# Side-chain replacements in a nanobody against a TfoX N-terminal domain-containing protein

The site on this bacterial TfoX N-terminal domain-containing protein posed a problem of mixed chemistry. On the largely helical target surface, a few nonpolar residues (M1, A6, F7 and I11) lay among serines, glutamines and charged side chains. A binder had to cover the nonpolar groups while compensating their polar neighbours for the water it displaced.

All structures and outcomes described here were computed rather than measured, with each design judged at its predicted interface.

Target sequence: MTTEEAFYTSIGQSISEAEQSQMFGKPCFKINGKAFVSFFQDAMVFKLTGNTREAALQLAGAVLFDPSGKNRPMKEWIQVPYAHQSEWSRLAQEAFQYVKSNKTRMQ

Starting nanobody (VHH) sequence: QVQLQESGGGLVQPGGSLRLSCAASGFTGSTIAMSWVRQAPGEGREWVSYISTRTGSTYYADSVKGRFTIARDNVKNTLYLLMDSLKSDDTAVYYCARIIITPVIGGYYKPEIVWGQGTQVTVSS

Predicted structure:
Amino acid sequence: MTTEEAFYTSIGQSISEAEQSQMFGKPCFKINGKAFVSFFQDAMVFKLTGNTREAALQLAGAVLFDPSGKNRPMKEWIQVPYAHQSEWSRLAQEAFQYVKSNKTRMQ
Amino acid sequence: QVQLQESGGGLVQPGGSLRLSCAASGFTGSTIAMSWVRQAPGEGREWVSYISTRTGSTYYADSVKGRFTIARDNVKNTLYLLMDSLKSDDTAVYYCARIIITPVIGGYYKPEIVWGQGTQVTVSS
Repeated sequence: MTTEEAFYTSIGQSISEAEQSQMFGKPCFKINGKAFVSFFQDAMVFKLTGNTREAALQLAGAVLFDPSGKNRPMKEWIQVPYAHQSEWSRLAQEAFQYVKSNKTRMQ
Repeated sequence: QVQLQESGGGLVQPGGSLRLSCAASGFTGSTIAMSWVRQAPGEGREWVSYISTRTGSTYYADSVKGRFTIARDNVKNTLYLLMDSLKSDDTAVYYCARIIITPVIGGYYKPEIVWGQGTQVTVSS
């Protein structure tokens, strides 16, 4: 594993209730069976919404996650480069709370 | 801040064994992972092994699986790397490293790596 992957793994394992898993052969962490972070090409990927999503997209080099590479980006998944690893722990906590709350979300 | 000191490196013949130790001093409560990282001359750093402080989950690089074992002694605040069946390709400086989380102003945590000084392992006939 690389430095980038070591940071990703340790951050995910530090989150209580998170379960380390895989999604289509890619590493992820899940809450209630749903992924909230992943790791792709030395970057951490976060499921985000609202102001947190928009702020993450403003980080230099951040993009919508497109694992196929065929210009089919996932609208709520933000890929954030290692250059912004200082944000990774906060973004992981935000993603965790967002995905954790989806089962009980009310209008 | 945690400080790390490696020991146990040296010269060994192929097929030999070594045990590396990493003694930690200072505050260790912010550590979320402990690891061994090696760097051979002219190469990048390679994460050899890793252990999570919360779960105890371990990782091994494919190049060392079945030959190396990571272990921790929480009482002595020491991390070990047990190296068996050593090969010339294992020649490197071995660092212990801790990933820590540090609270910052604004109510969130910033991850950082703390490095030891390294210990030389040389596998040669």

Numbering is sequential along each chain and follows no antibody scheme. Each round was compared with the parent sequence, meaning the best design up to that point.

## Round 1: Y108W and K110D

In the binder's CDR3, Y108 had rested against target R90, and K110 against target S86. Predicted affinity after Y108W and K110D was reduced. The variant could not be placed reliably on the target, so neither the larger ring nor the reversed charge could be singled out.

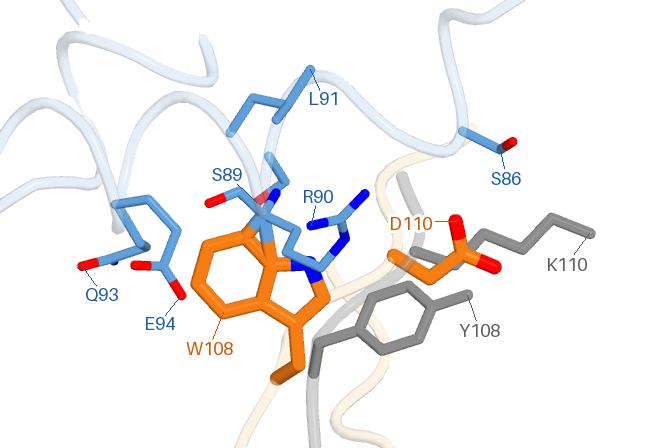
Y108W and K110D near target S86, R90, Q93 and E94, with old side chains in gray, new ones in orange and target residues in blue. Only one of the repeated predictions is pictured each time, with dashes for its possible hydrogen bonds; the description keeps to bonds found in a majority of the models.

## Round 2: I105S and P111L

Also in CDR3, I105 had made no lasting contact, whereas P111 had lain against target F7, I11 and S86. The I105S/P111L variant was predicted to bind about as well as the parent sequence and was not retained. Binder L111 met target F7, S10 and I11, and contacts gained and lost elsewhere may have cancelled out.

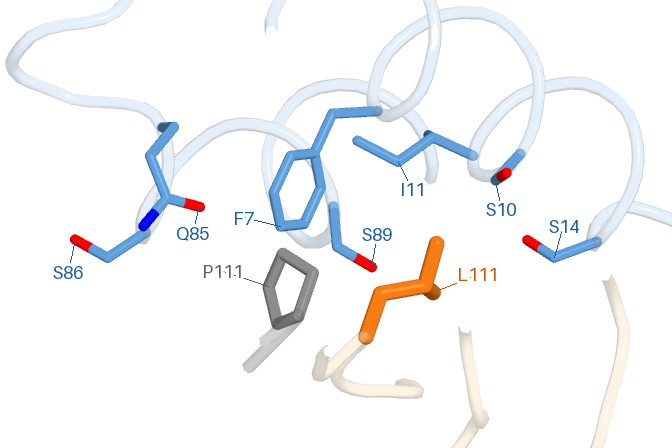
P111L beside target F7, S10, I11 and S86.

## Round 3: A33H and Y50N

A33 in CDR1 had only grazed target S10. Y50 in CDR2 had covered target T9 and S10, hydrogen bonding to the S10 backbone and Q13. A33H with Y50N left the modelled hold on the target looser. No dependable binding geometry emerged; loss of the ring or crowding by histidine could have been responsible.

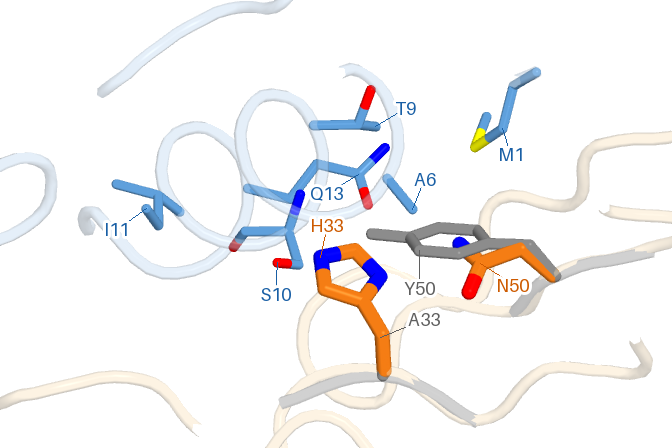
Y50N and A33H, overlaid on the earlier design's pose, near target T9, S10 and Q13.

## Round 4: I32V, R54S and P111L

I32 in CDR1 had touched target S10 and S14, R54 in CDR2 had hydrogen bonded to the target Q13 backbone, and binder P111 had contacted target F7, I11 and S86. Computed affinity fell after the three replacements, and the binder's placement was uncertain. Because P111L had been tolerated in round 2, suspicion fell mainly on the two shortened side chains.

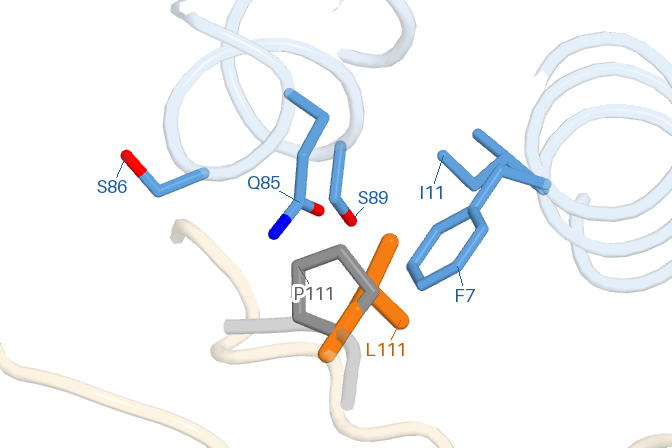
P111L, overlaid on the earlier design's pose, near target F7, I11 and S86.

## Round 5: Y50F and S52H

Both CDR2 residues had hydrogen bonded to target Q13, and Y50 also to the target S10 backbone. The Y50F/S52H variant was predicted to bind worse and yielded no trustworthy complex. Removing both hydroxyls plausibly disrupted these bonds, although the bulk of histidine may also have mattered.

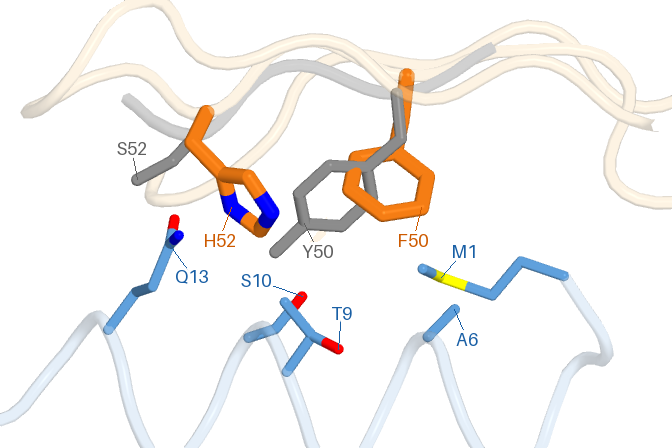
Y50F and S52H beside target T9, S10 and Q13.

## Round 6: Y59M and I99Q

Y59 in CDR2 had leaned on target M1 and hydrogen bonded to its backbone, while I99 in CDR3 had covered target A6, F7 and S10. Y59M with I99Q loosened the predicted hold. The new contacts could not be established, but methionine lacked the hydroxyl, and a polar amide probably suited the nonpolar patch poorly.

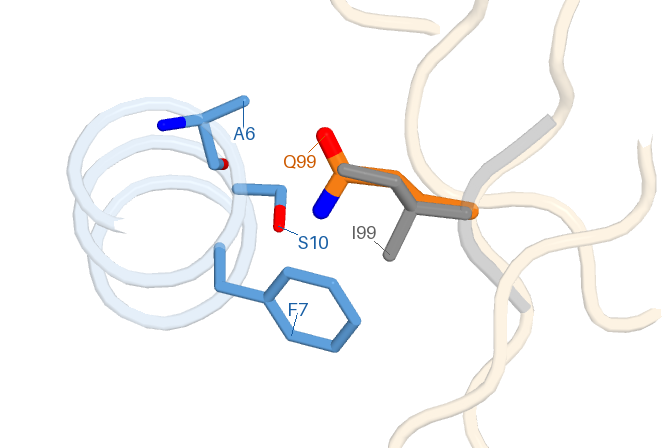
I99Q, overlaid on the earlier design's pose, near target A6, F7 and S10.

## Round 7: S57T, I101P and P111L

S57 in CDR2 had brushed target Q13. In CDR3, I101 had lacked a steady partner, and P111 had sat against target F7, I11 and S86. Predicted affinity after S57T, I101P and P111L was greatly improved, and this variant became the parent sequence.

Binder L111 packed against target F7 and I11, and its backbone hydrogen bonded to target Q85. Binder T57 lightly touched target Q13 and Q20, while P101 made no persistent contact. In CDR2, Y50 exchanged its bond to target Q13 for one to target S10, T55 bonded to target Q13, and R54 reached target S16.

Leucine offered a larger nonpolar surface and, unlike proline, a backbone NH. However, P111L had brought no gain in rounds 2 and 4, so the benefit probably depended on its companions, perhaps through P101 restraining the loop.

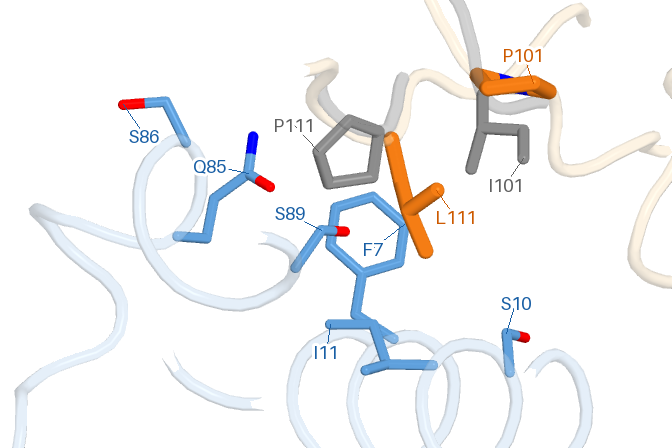
P111L and I101P with target F7, I11, Q85 and S86.

## Round 8: T57S, I105V and Y109L

In the new parent sequence, T57 had skimmed target Q13 and Q20, I105 had made no stable contact, and Y109 in CDR3 had rested on target S89. The triple variant was predicted to bind far worse, with no reliable orientation. Loss of the tyrosine was one plausible cause, but the reversal at position 57 could also have contributed.

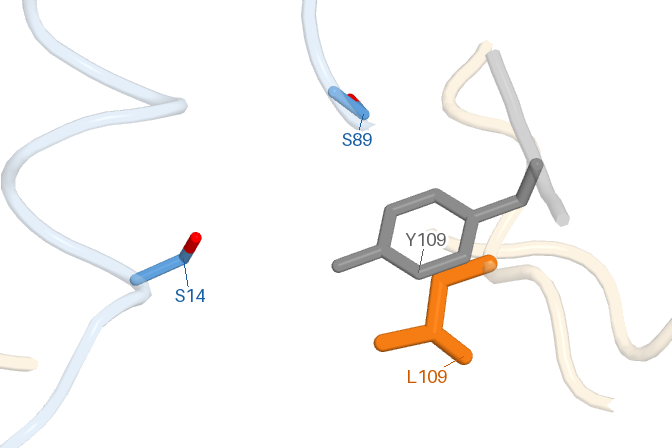
Y109L, overlaid on the earlier design's pose, near target S14 and S89.

## Round 9: R54T and I113N

Binder R54 had hydrogen bonded to the target backbone at Q13 and I15 and touched target S16. I113 in CDR3 had lain against target F7. R54T with I113N left the modelled hold much looser, and no credible complex was obtained. Threonine presumably lacked the reach of arginine, and asparagine was probably a poor partner for a phenyl ring.

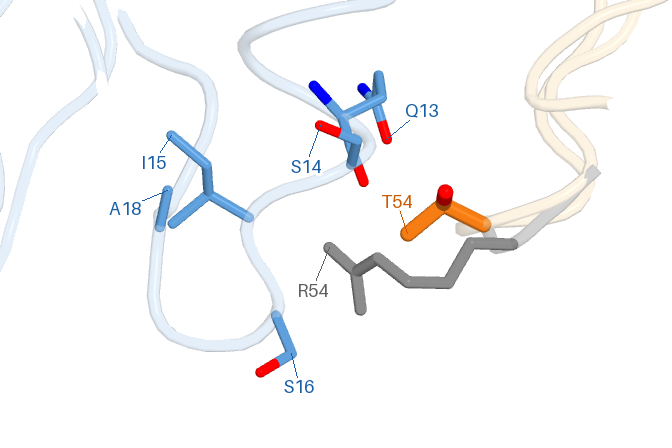
R54T, overlaid on the earlier design's pose, near target Q13, I15 and S16.

## Round 10: T102I and G106D

Neither T102 nor G106, both in CDR3, had touched the target consistently. Computed affinity after T102I and G106D was improved, and both were carried into the parent sequence. The new side chains also lacked steady partners, so direct contacts did not explain the gain. An effect on loop conformation or overall charge remained possible.

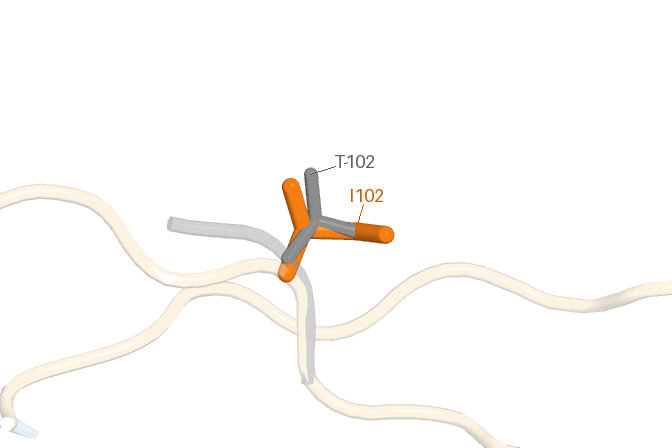
T102I, with no target residue close enough to be drawn.

## Round 11: Y59F, Y108T and Y109N

Binder Y59 had touched target M1, and Y108 had lain across target R90 and Q93 while hydrogen bonding to E94. Binder Y109 had bonded to target S14 and, through its own backbone, to target S89. The variant lacking these three tyrosines was predicted to bind far worse and could not be positioned with confidence. Losing three phenolic hydroxyls and two rings probably removed both polar and packing interactions.

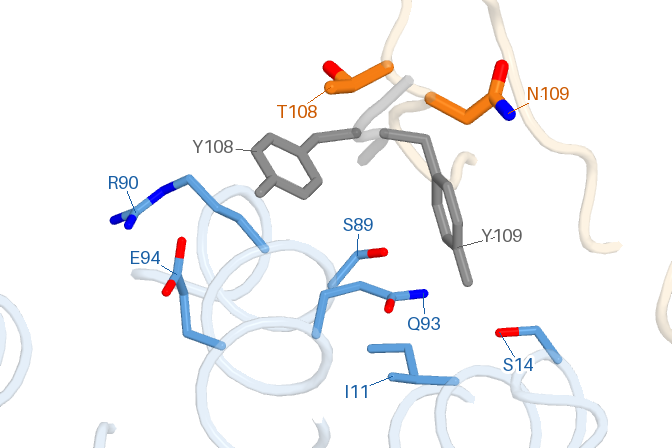
Y109N and Y108T near target S14, S89, R90, Q93 and E94.

## Round 12: I32V and T53I

Binder I32 had packed against target S10, while T53 in CDR2 had made no sustained contact. I32V with T53I left the predicted hold about as it was, and the parent sequence was kept. V32 only grazed target S10 and I53 found no partner, suggesting that neither position contributed much.

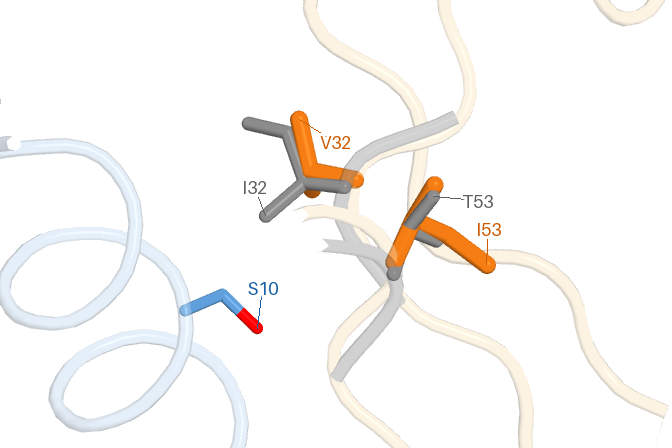
I32V and T53I with target S10.

## Round 13: Y50L and I99Y

Binder Y50 had spanned target M1, A6 and T9 and hydrogen bonded to both the side chain and backbone of target S10. Binder I99 had covered target A6 and F7. Expected affinity after Y50L and I99Y was reduced. L50 reached only target A6, while Y99 met target F7 and S10. The lost hydrogen bonds and packing at position 50 probably outweighed anything the new ring supplied.

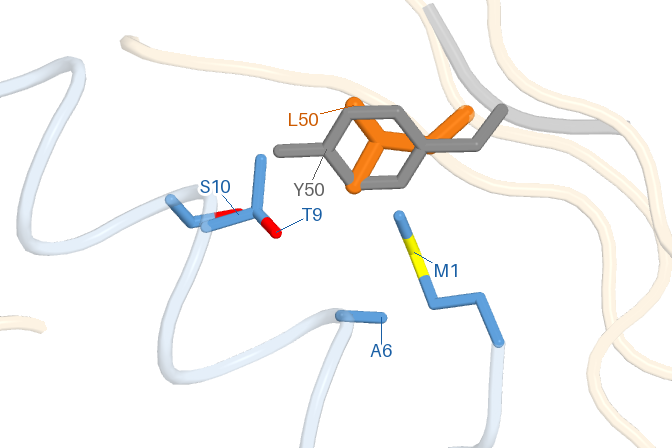
Y50L beside target M1, A6, T9 and S10.

## Round 14: I32V and Y109L

Binder I32 had contacted target S10, and Y109 had engaged target S14 and S89. The I32V/Y109L variant was predicted to bind worse. L109 kept the backbone bond to target S89 but lost the packing there and the bond to target S14, and binder L111 lost its bond to target Q85. Since I32V had been tolerated in round 12, Y109L was the likelier cause.

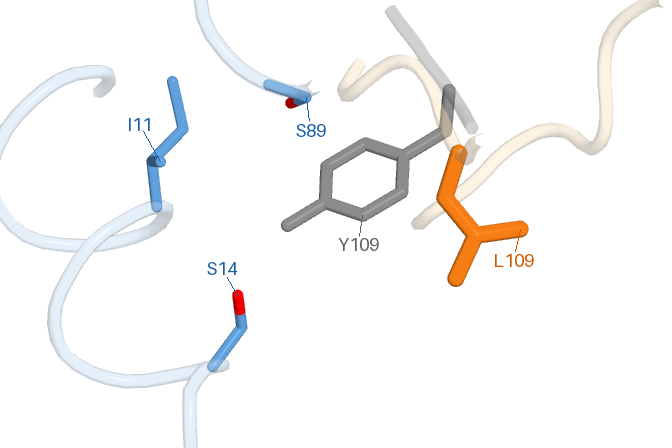
Y109L beside target I11, S14 and S89.

## Round 15: I32V and Y50F

Both binder residues had met target S10, I32 by packing and Y50 by hydrogen bonding. I32V with Y50F left the computed hold far looser. V32 touched target S10 and S14, while F50 lay against target T9 and S10 without hydrogen bonds. Given round 12, the missing hydroxyl was the probable cause. The smaller penalty in round 13, which also removed it, suggested that the cost depended on the surrounding residues.

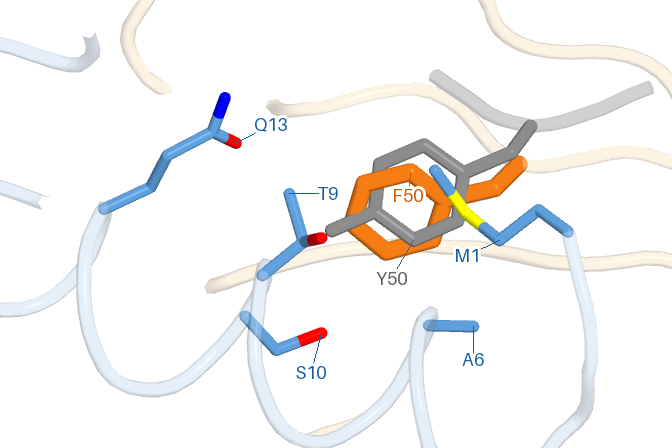
Y50F beside target A6, T9, S10 and Q13.

## Round 16: D106G and Y109L

Binder D106 had lacked a regular partner, whereas Y109 had hydrogen bonded to target S14 and S89. Predicted affinity after D106G and Y109L was sharply reduced. L109 retained only its backbone bond to target S89, as in round 14. The larger penalty here, despite matching contact changes, hinted that D106 helped indirectly, although it was never tested alone.

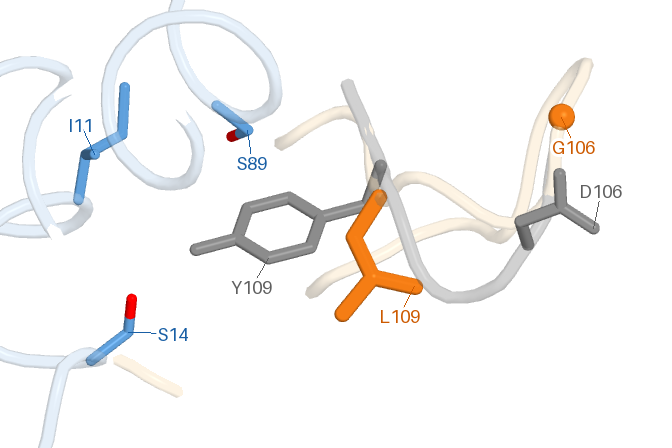
Y109L and D106G with target I11, S14 and S89.

## Round 17: I32S, Y59L and Y108E

Binder I32 had touched target S10, Y59 had touched target M1, and Y108 had engaged target R90, Q93 and E94. The triple variant was predicted to bind much worse, and its geometry was unresolved. Glutamate might have paired with target R90, but it gave up the ring and risked repulsion from target E94. The other replacements may have cost further packing.

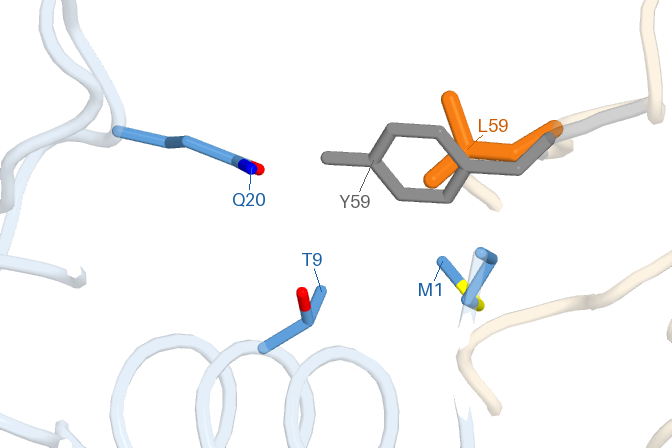
Y59L, overlaid on the earlier design's pose, near target M1, T9 and Q20.

## Round 18: S52D, R54L and T57V

These CDR2 residues had surrounded target Q13: S52 packed against it, R54 bonded to its backbone, and T57 brushed it. Together, S52D, R54L and T57V left the modelled hold far looser, with no convincing bound arrangement. Leucine could not replace arginine as a hydrogen-bond donor, and aspartate may have been costly to bury.

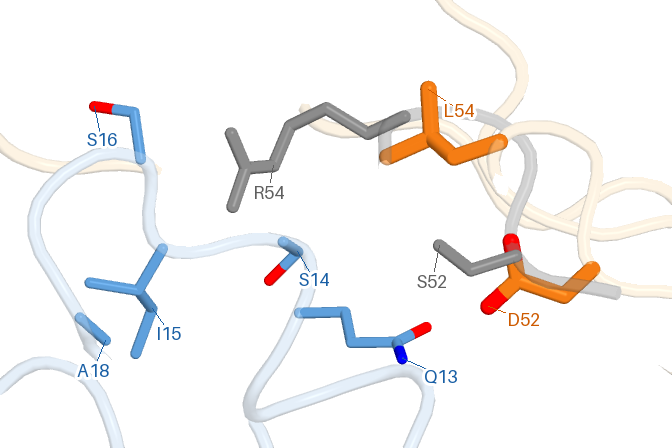
R54L and S52D near target Q13, S14, I15 and S16.

## The design carrying S57T, I101P, T102I, G106D and P111L

The best design overall arose in round 10 and included the replacements from round 7. It was predicted to bind far better than the starting nanobody, with moderate confidence in the modelled interface.

Final sequence: QVQLQESGGGLVQPGGSLRLSCAASGFTGSTIAMSWVRQAPGEGREWVSYISTRTGTTYYADSVKGRFTIARDNVKNTLYLLMDSLKSDDTAVYYCARIIPIPVIDGYYKLEIVWGQGTQVTVSS

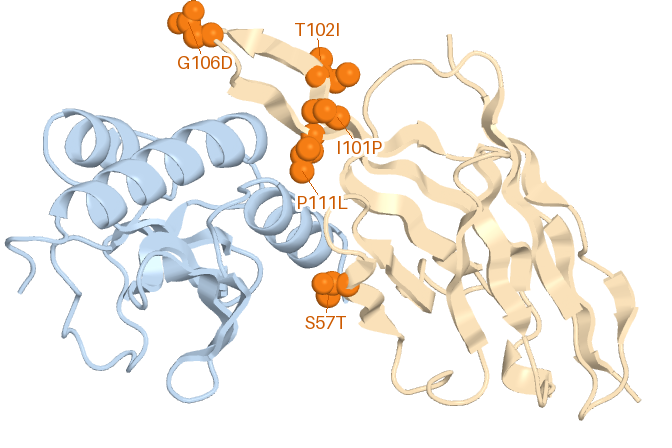
The whole final complex, with the target in pale blue, the binder in pale orange and side chains that differ from the start as orange spheres.

The predictions favored nonpolar side chains over target A6, F7 and I11, supplied by binder I99, L111 and I113. Framework W47, which was never varied, covered the target's N-terminal residues, and binder Y59 also touched target M1.

Around this patch, they favored side chains that could both pack and hydrogen bond. The evidence was clearest for tyrosine at binder position 50, facing target S10, and at 109, facing target S14 and S89. Combined replacements gave less direct support to binder Y108 against target R90, Q93 and E94, and to a long donor at position 54 with small polar neighbours around target Q13. Binder P101, I102 and D106 accompanied predicted gains without steady target contacts, while I32V with T53I was tolerated.

The predictions argued against exchanging interface tyrosines for phenylalanine or leucine, shortening R54, or placing polar amides against target F7. Because every round combined replacements, each of these single-position preferences remained an inference.